Biochemist: The target is large ribosomal subunit protein bL25: MKFNAVVRTDLGKGASRRLRLTEKFPAIIYGGEAAPVAIELLHSDVINQMDKPEFYEGIILVIDGQEVAVKPQDIQRHVFKPKVEHMDFKRV

The starting antibody Fv, with its heavy (H:) and light (L:) chains each numbered sequentially, is: VH: QVQLVQSGAEVKKPGASVKVSCKASGYNFLLNYIHWVRQAPGQGLEWMGRILPIEGITKYAPRLQDRVTMTRDTSTSTVYMELSSLRSEDTAVYYCARGLDPSGNYDYWGQGTTVTVSS VL: DVVMTQSPLSLPVTLGQPASISCKSSQSLSGLLANNSLNWFQQRPGQSPRRLIYEVSNRASGVPDRFSGSGSGTDFTLKISRVEAEDVGVYYCMQGSYYPYTFGQGTRLEIK

Structure prediction before any mutation:
């Protein structure tokens, strides 16, 4: 299971709110020896895969043509809408 | 060098609020969780909650969620923990800690802030 | 809440002898989403806690190799192969697999 992801360049105050208005959501990659990376994902790519057990067993993020194996660690959801607000990924 | 420097000791009366600061330096403040853990005198450790500074997103221990608020100021690389409606049971040393992940891999700890709640 | 139970709560040890601390969780930390987040911390008298072991068995940077962690599922162990005077303090296990995150009660290590 693979998803395209883009490294975030806008990390300023309100950036995450602006991002969600464009049908994307913020995420963070951490773990292993590399530094944490702030990324964004397209909500429509991810939302329909999140009810599948395979999603939680491990996924591949494709970032600038490179594959990063990760596992979802935490999901923050919108209170009232079926939307992802933020996601944590740990490198495997 | 990573450093977490906390605000000084506080003495409060029951029913008041306290706001403890934790200033981070030596790493990218935005990209690591900061957790708060407290320790009552002669007692063990209790997880209070966490904040991810880039997002300002928080998660609180359920038994404290009605009284605790965690915020950050990205311009000063500082997180804050505010505990309201203080009780004598809230007397403790309050620690901030950098988490390498949200689940408590705490590689650096602040020096602790003693909060005393007495009538 | 996941209950973390340490034993013993008090551990007098002769200098140079081994020490072993047990930590048991009320739920398995190795489930599908459980991520094996079992950590060990040391708190020397009058100091902040210090990370010893993360993810069950990984020794933190700067921690002597006489410290080791092991275990799986619900049963975890911290071992000190040869206790030194500087090892005096309280040892805590902590799980970060299930919200809210919880600590064991602590094990006080003393030199007898």
């Amino acid at each position: 299971m693979k998803f395209n992801a883009v490294v975030r360049t806008d990390l300023g105050k309100g950036a995450s709110r602006r991002l969600r208005l464009t049908e994307k959501f913020p995420a963070i990659i951490y773990g292993g020896e590399a530094a944490p990376v702030a990324i964004e994902l397209l909500h429509s790519d991810v939302i329909n895969q999140m009810d599948k057990p395979e999603f939680y067993e491990g996924i591949i993020l494709v970032i600038d043509g490179q594959e990063v194996a990760v596992k979802p660690q935490d999901i923050q959801r919108h209170v009232f809408k079926p939307k992802v607000e933020h996601m944590d990924f740990k490198r495997v | 060098q990573v450093q977490l420097v906390q605000s000084g000791a506080e003495v409060k009366k029951p029913g008041a609020s306290v706001k403890v600061s934790c200033k981070a330096s030596g790493y990218n403040f935005l990209l690591n969780y900061i957790h708060w853990v407290r320790q009552a005198p002669g007692q063990g450790l209790e997880w209070m909650g966490r904040i991810l500074p880039i997002e300002g997103i928080t998660k609180y221990a359920p038994r404290l969620q009605d009284r605790v608020t965690m915020t950050r100021d990205t311009s000063t690389s500082t997180v804050y923990m505010e505990l309201s409606s203080l009780r004598s049971e809230d007397t403790a040393v309050y620690y901030c800690a950098r988490g390498l992940d949200p689940s408590g891999n705490y590689d650096y700890w602040g020096q602790g802030t003693t909060v005393t709640v007495s009538s | 809440d996941v209950v973390m139970t340490q034993s013993p709560l008090s551990l007098p040890v002769t200098l140079g002898q081994p020490a072993s601390i047990s930590c048991k969780s009320s739920q398995s930390l190795s489930g599908l989403l459980a991520n094996n987040s079992l950590n060990w911390f040391q708190q020397r008298p009058g100091q902040s806690p210090r990370r010893l072991i993360y993810e069950v068995s990984n020794r933190a940077s700067g921690v002597p190799d006489r410290f080791s962690g092991s275990g799986s599922g619900t049963d975890f162990t911290l071992k000190i192969s040869r206790v030194e005077a500087e090892d005096v303090g309280v040892y805590y296990c902590m799980q970060g697999s299930y919200y809210p995150y919880t600590f064991g009660q602590g094990t006080r290590l003393e030199i007898k």

Structural biologist: All structures and binding changes here are computed rather than measured, reflecting how a prediction model rates each variant's interface.

Biochemist: What does the first trial, L:L33I, do?

Structural biologist: It outperforms the starting design by a wide margin in silico and becomes the reference, the design that further mutations build on. In CDR-L1, L:Leu33 rests against target Tyr56. Isoleucine keeps that contact and adds target Pro72, Gln73 and Ile75, while H:Leu52 gains target His86 and H:Pro102 gains target Gln73 and Asp74. The two side chains are equal in size, so the benefit probably comes from shape, with isoleucine branching closer to the backbone.

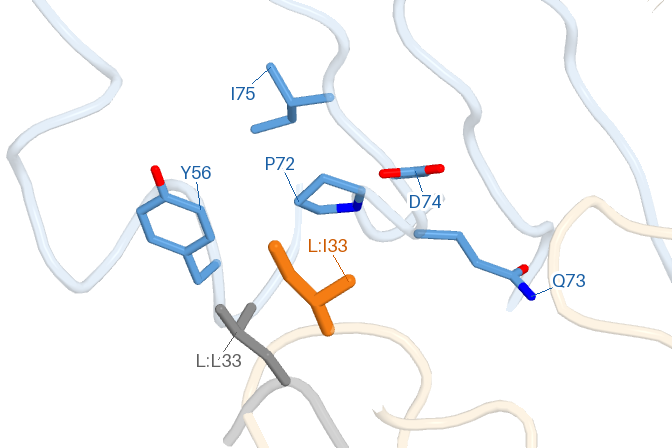
L:L33I, with the old side chain in gray, the new one in orange, and target Tyr56, Pro72, Gln73, Asp74 and Ile75 in blue. The close-ups each come from a single predicted structure, whose polar contacts are dashed; a bond that most other predictions lack is treated as absent in the text.

Biochemist: How about H:N32I together with L:E55R?

Structural biologist: The pair severely underperforms the reference in silico. H:Asn32 only grazes target Tyr30 and Pro36, whereas L:Glu55 in CDR-L2 forms a salt bridge with target Lys90. The variant cannot be placed reliably, so its contacts are unknown. Repulsion between arginine and that lysine is plausible, but the two mutations aren't separated.

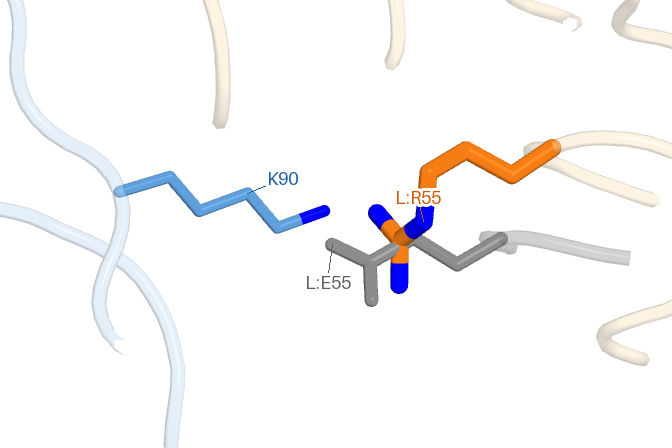
L:E55R beside target Lys90.

Biochemist: And L:Y99T, in CDR-L3?

Structural biologist: It underperforms in silico. Neither side chain touches the target consistently. Elsewhere, H:Leu31 gains target Ile28, but target Gln73 loses its packing with H:Pro102 and its hydrogen bond with H:Ser103. The tyrosine may help position CDR-H3.

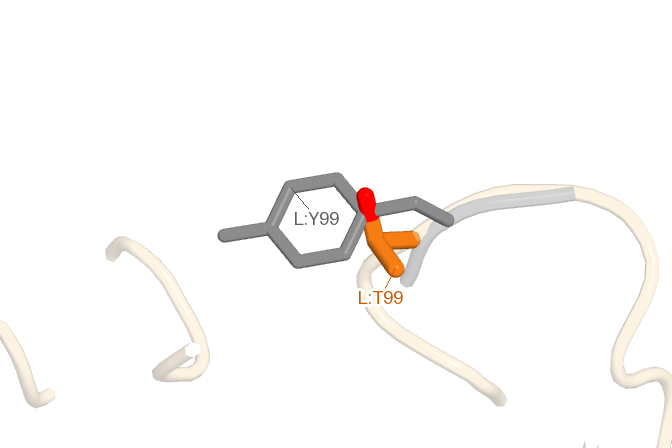
L:Y99T, with no target residue near enough to draw.

Biochemist: What happens with H:L52I plus H:E55K, in CDR-H2?

Structural biologist: In silico, this variant underperforms heavily. H:Leu52 lies against target Ile28 and His86. H:Glu55 forms salt bridges with target Arg8 and Arg20, hydrogen-bonds to Ser16, and touches Pro26 and His86. No dependable binding arrangement emerges after the change. I suspect the lysine is repelled by those arginines, though the isoleucine may contribute.

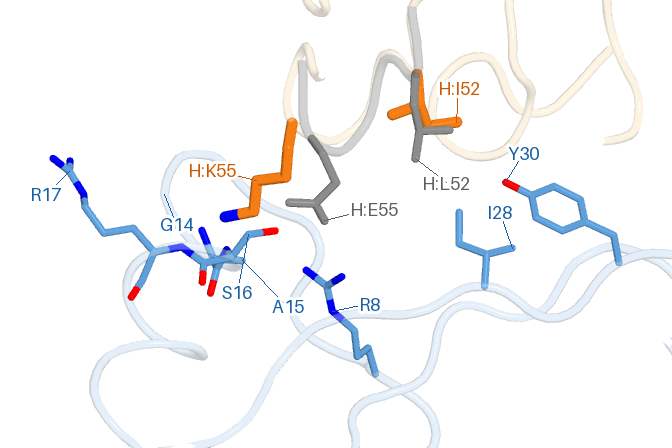
H:E55K and H:L52I laid onto the reference's pose, near target Arg8, Ser16, Arg17, Ile28 and Tyr30.

Biochemist: What if H:E55M is combined with L:E55D?

Structural biologist: That combination underperforms in silico. L:Asp55, though shorter than glutamate, preserves the salt bridge to target Lys90. H:Met55 fits against target Ser16, Pro26 and His86 but gives up the hydrogen bond and the bridges to the arginines. The lost heavy-chain charge is the likelier cause, although this trial doesn't isolate it.

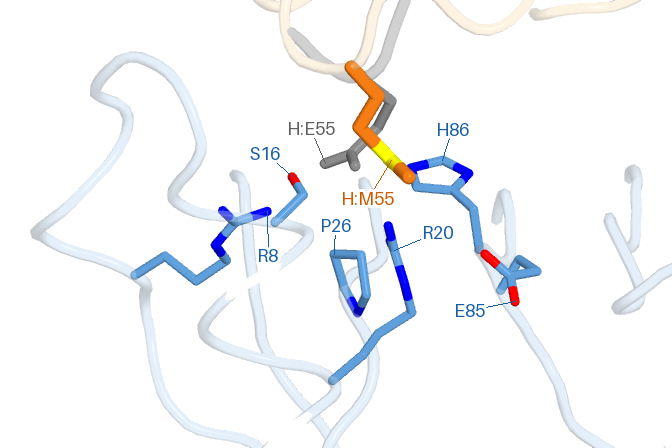
H:E55M among target Arg8, Ser16, Arg20, Pro26 and His86.

Biochemist: And H:E55F alone?

Structural biologist: Phenylalanine underperforms glutamate in silico. Its ring contacts target Arg8, Pro26 and His86, but the salt bridges and the hydrogen bond to target Ser16 vanish. H:Thr58 gains a backbone hydrogen bond with target Gln76, while H:Pro102 and H:Ser103 let go of target Gln73. Nonpolar bulk seems a poor substitute for charge at this basic patch.

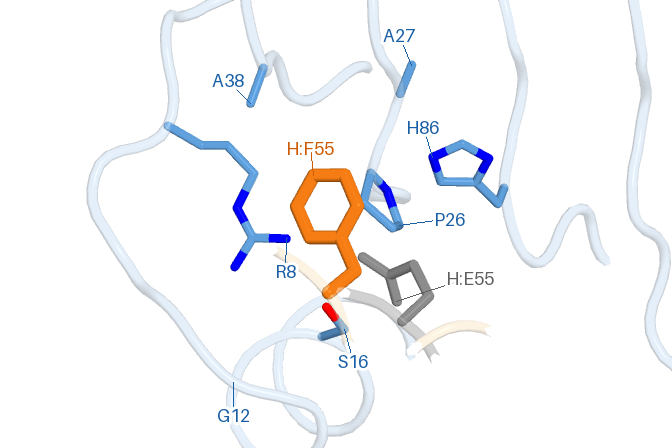
H:E55F with target Arg8, Ser16, Pro26 and His86.

Biochemist: How does H:P102L fare, in CDR-H3?

Structural biologist: It outperforms the reference in silico and is carried forward. Proline touches target Tyr30, Gln73, Asp74 and Asp88, and leucine keeps only Gln73. H:Asp101 gains a salt bridge to target Lys90 and H:Leu31 picks up target Ile28, although H:Leu52, H:Ser103 and L:Leu32 lose target His86, Gln73 and Tyr56, respectively. Removing proline's backbone constraint may let the loop settle more favorably, but the contacts give no clear explanation.

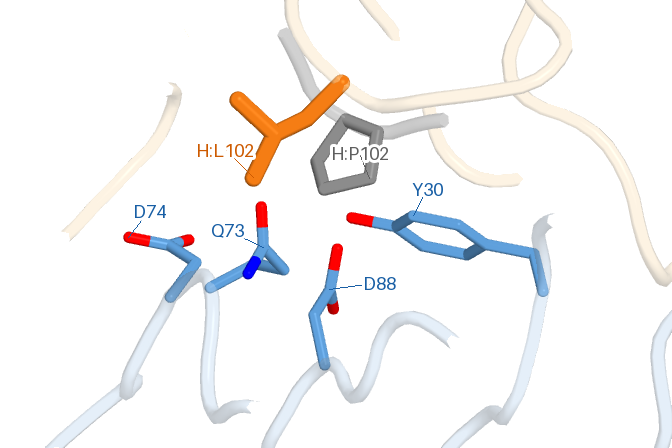
H:P102L near target Tyr30, Gln73, Asp74 and Asp88.

Biochemist: What does H:E55F do on this new reference?

Structural biologist: Here it underperforms by a large margin in silico. The ring meets target Arg8, Pro26, Ala27 and His86, again without glutamate's polar bonds. H:Leu102 gains target Asp88 and L:Ile33 gains target Tyr56, but H:Leu31 loses target Ile28 and H:Asp101 loses its bridge. The added packing apparently cannot cover the losses.

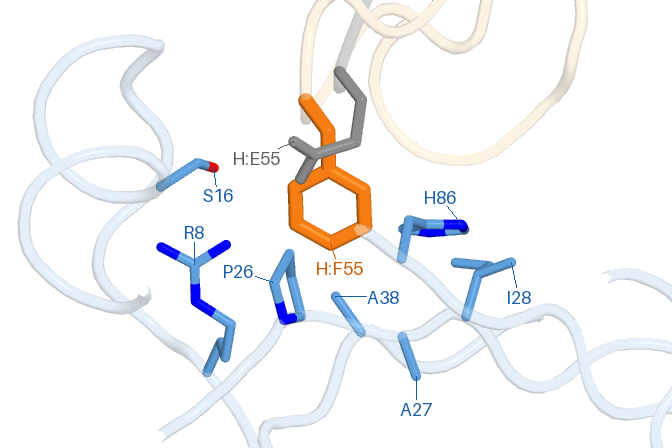
H:E55F with target Arg8, Pro26, Ala27, Ile28 and His86.

Biochemist: What about L:G96R, in CDR-L3?

Structural biologist: It greatly underperforms in silico. Glycine has no stable target contact, and arginine merely brushes target Gln73. H:Lys59 gains a bridge to target Asp74, and L:Leu32 and L:Ile33 gain target Tyr56. However, H:Glu55 loses target Arg20, and H:Asp101 loses target Tyr30 and Lys90. A long, charged side chain replacing glycine may displace neighboring loops.

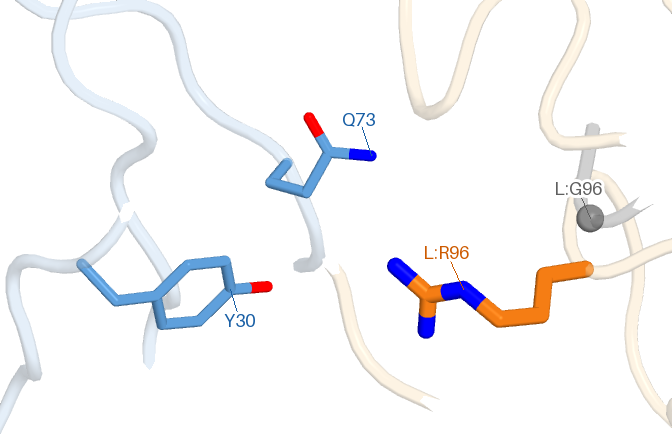
L:G96R near target Tyr30 and Gln73.

Biochemist: And H:I54A, in CDR-H2?

Structural biologist: The alanine variant underperforms in silico. Isoleucine lightly touches target Arg8, Leu11 and Ala38, while alanine just reaches Ser16. H:Leu102 gains target Asp88, but the bridges from H:Glu55 to target Arg20 and H:Asp101 to target Lys90 disappear. Isoleucine's bulk may help seat the adjacent glutamate.

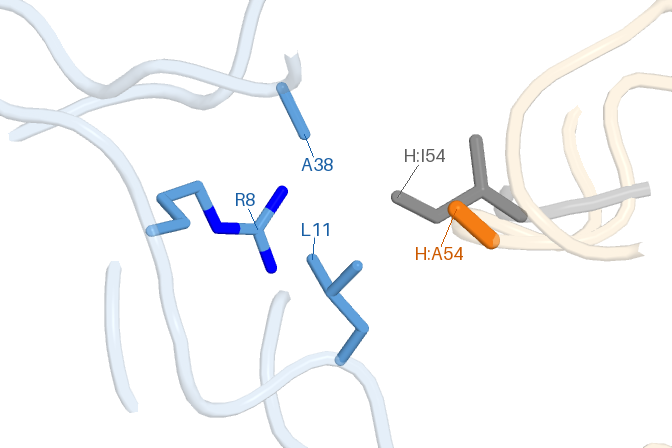
H:I54A beside target Arg8, Leu11 and Ala38.

Biochemist: What comes of L:N36L, in CDR-L1?

Structural biologist: It roughly matches the reference in silico and isn't kept. Neither residue holds a target contact. H:Arg50 and H:Asp101 lose their bridges to target Asp74 and Lys90, respectively, and H:Leu102 loses target Gln73. Those losses don't explain a level result, which cautions against treating the H:Asp101 bridge as decisive.

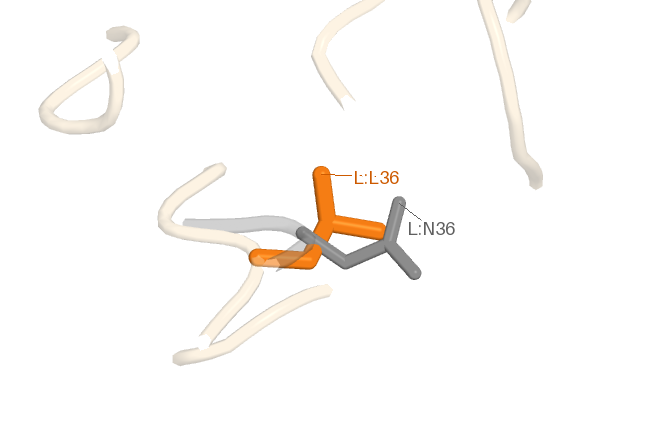
L:N36L, with no target residue within drawing range.

Biochemist: How does H:L100R do, in CDR-H3?

Structural biologist: In silico it underperforms. Leucine skims target Tyr30 and Gly31, and arginine skims Tyr30 and Pro36, while H:Leu102 gains target Asp88. The new charge finds no acidic partner on the target, which may be costly beside this fairly nonpolar surface.

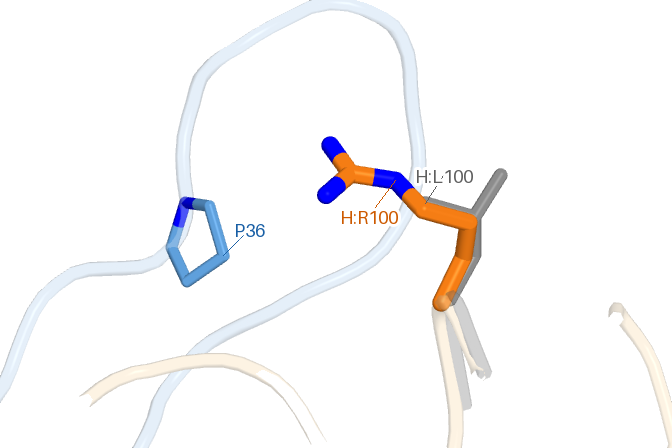
H:L100R near target Pro36.

Biochemist: What about H:E55Q?

Structural biologist: Glutamine underperforms sharply in silico. It hydrogen-bonds to target Arg8 and Ser16 and still lies against Pro26 and His86, but forms no salt bridges. H:Leu52 also loses target Ile28, and H:Asp101 loses target Lys90. Because glutamine is nearly glutamate's shape, this strongly suggests that the negative charge itself matters.

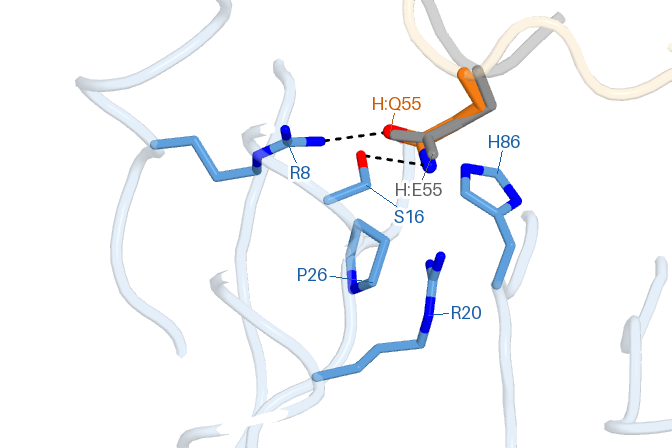
H:E55Q among target Arg8, Ser16, Arg20, Pro26 and His86.

Biochemist: And H:F29Y with H:G56D?

Structural biologist: Together they outperform the reference in silico, and both are carried forward. Neither position, in CDR-H1 and CDR-H2 respectively, has a lasting target contact before or after, so the contacts don't explain the gain. Extra negative charge next to H:Glu55 might suit the basic patch, or the loops might shift, but neither mutation can be credited alone.

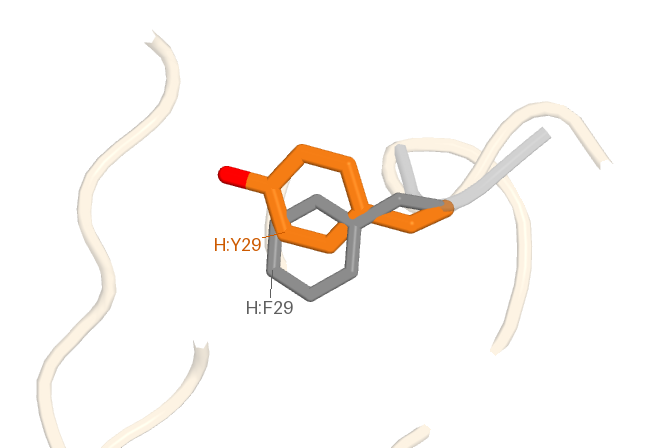
H:F29Y, with no target residue close enough to show.

Biochemist: What is the result of H:L31F plus H:I54V?

Structural biologist: This variant strongly underperforms the updated reference in silico. In CDR-H1, H:Leu31 sits on target Ile28 and Pro36, and phenylalanine extends that to Leu11 and Ala38. H:Val54 retains isoleucine's contact with target Leu11, while H:Asp101 loses its bridge. The ring may crowd the patch, or valine may fill its place less well, but the contacts don't settle it.

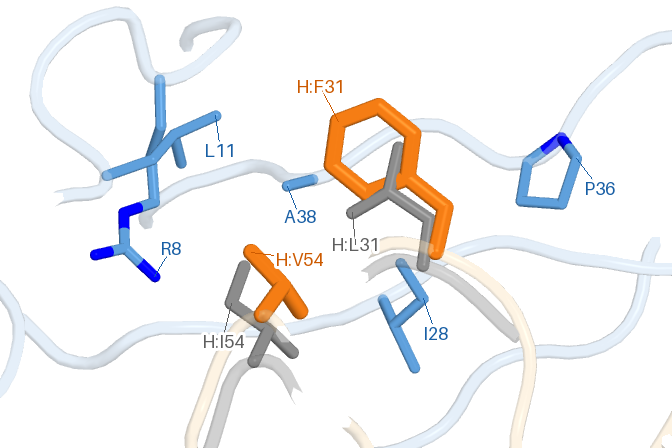
H:L31F and H:I54V with target Arg8, Leu11, Ile28, Pro36 and Ala38.

Biochemist: How about H:I57T with H:L100W?

Structural biologist: The pair underperforms in silico. Where H:Leu100 makes only glancing contact, tryptophan presses against target Gly31, Ala34 and Pro36 and hydrogen-bonds to the Gly32 backbone. In CDR-H2, though, H:Ile57 covers target Gln76 and His86, and threonine keeps only Gln76. H:Glu55 also loses target Pro26. The CDR-H2 losses may outweigh the new contacts, or tryptophan may itself be unfavorable.

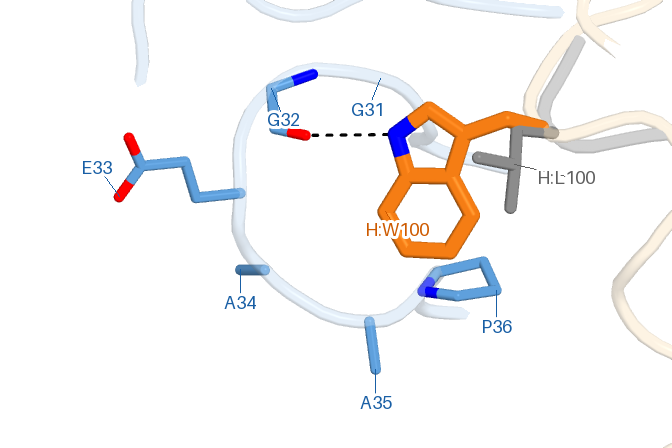
H:L100W along target Gly31 through Pro36.

Biochemist: And H:D107S, in CDR-H3?

Structural biologist: Serine underperforms aspartate in silico. Neither engages the target steadily, so the contacts offer no explanation. An effect on loop shape is possible.

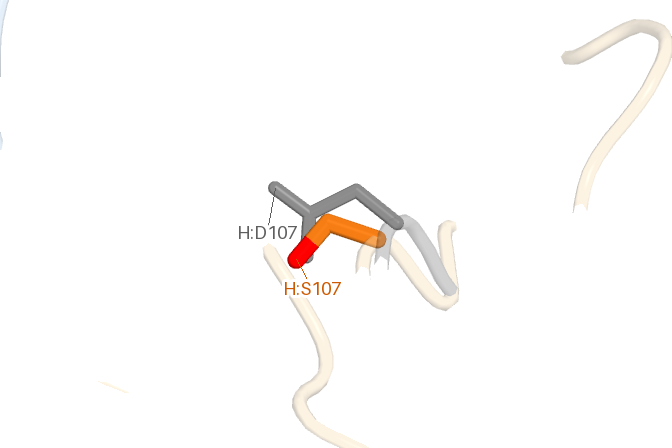
H:D107S, with no target residue near enough to appear.

Biochemist: Which design comes out best overall?

Structural biologist: The one carrying L:L33I, H:P102L, H:F29Y and H:G56D. It far outperforms the starting design in silico, and its interface is predicted with confidence. Its sequence is: VH: QVQLVQSGAEVKKPGASVKVSCKASGYNYLLNYIHWVRQAPGQGLEWMGRILPIEDITKYAPRLQDRVTMTRDTSTSTVYMELSSLRSEDTAVYYCARGLDLSGNYDYWGQGTTVTVSS VL: DVVMTQSPLSLPVTLGQPASISCKSSQSLSGLIANNSLNWFQQRPGQSPRRLIYEVSNRASGVPDRFSGSGSGTDFTLKISRVEAEDVGVYYCMQGSYYPYTFGQGTRLEIK

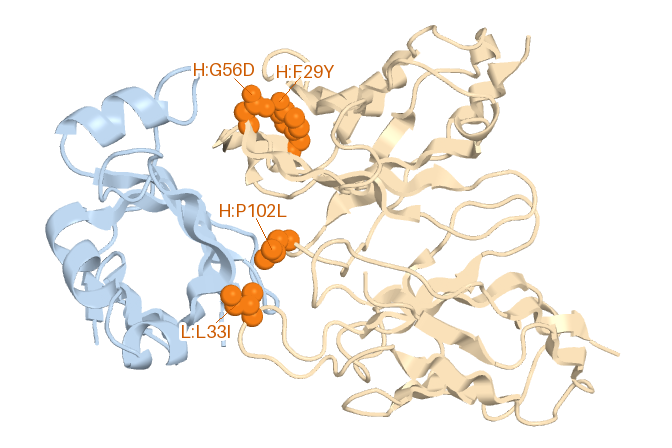
The whole final complex, with the target in pale blue, the binder in pale orange and the side chains that differ from the start as orange spheres.

Biochemist: So what does this target want from a binder?

Structural biologist: Most clearly, the predictions favor a negative charge at H:Glu55, facing target Arg8, Arg20 and Ser16. Around it they favor aliphatic side chains: H:Leu31 on target Ile28 and Pro36, H:Ile54 on target Leu11, and H:Ile57 on target Gln76 and His86. The modelled interface also has H:Tyr33 hydrogen-bonding to target Asp88, and the acids H:Asp101 and L:Glu55 pairing with target Lys90.

L:Ile33 and H:Leu102 each improve predicted binding, although neither is among the final design's main contacts, and H:Tyr29 and H:Asp56 are favored as a pair. The predictions argue against neutralizing or reversing the charge of H:Glu55, shrinking H:Ile54 to alanine, or putting arginine in place of L:Gly96 or H:Leu100. They also favor keeping L:Tyr99 and H:Asp107, despite their lack of steady target contact. Larger aromatic side chains add contacts in places, but no variant that introduces one at the interface improves predicted binding.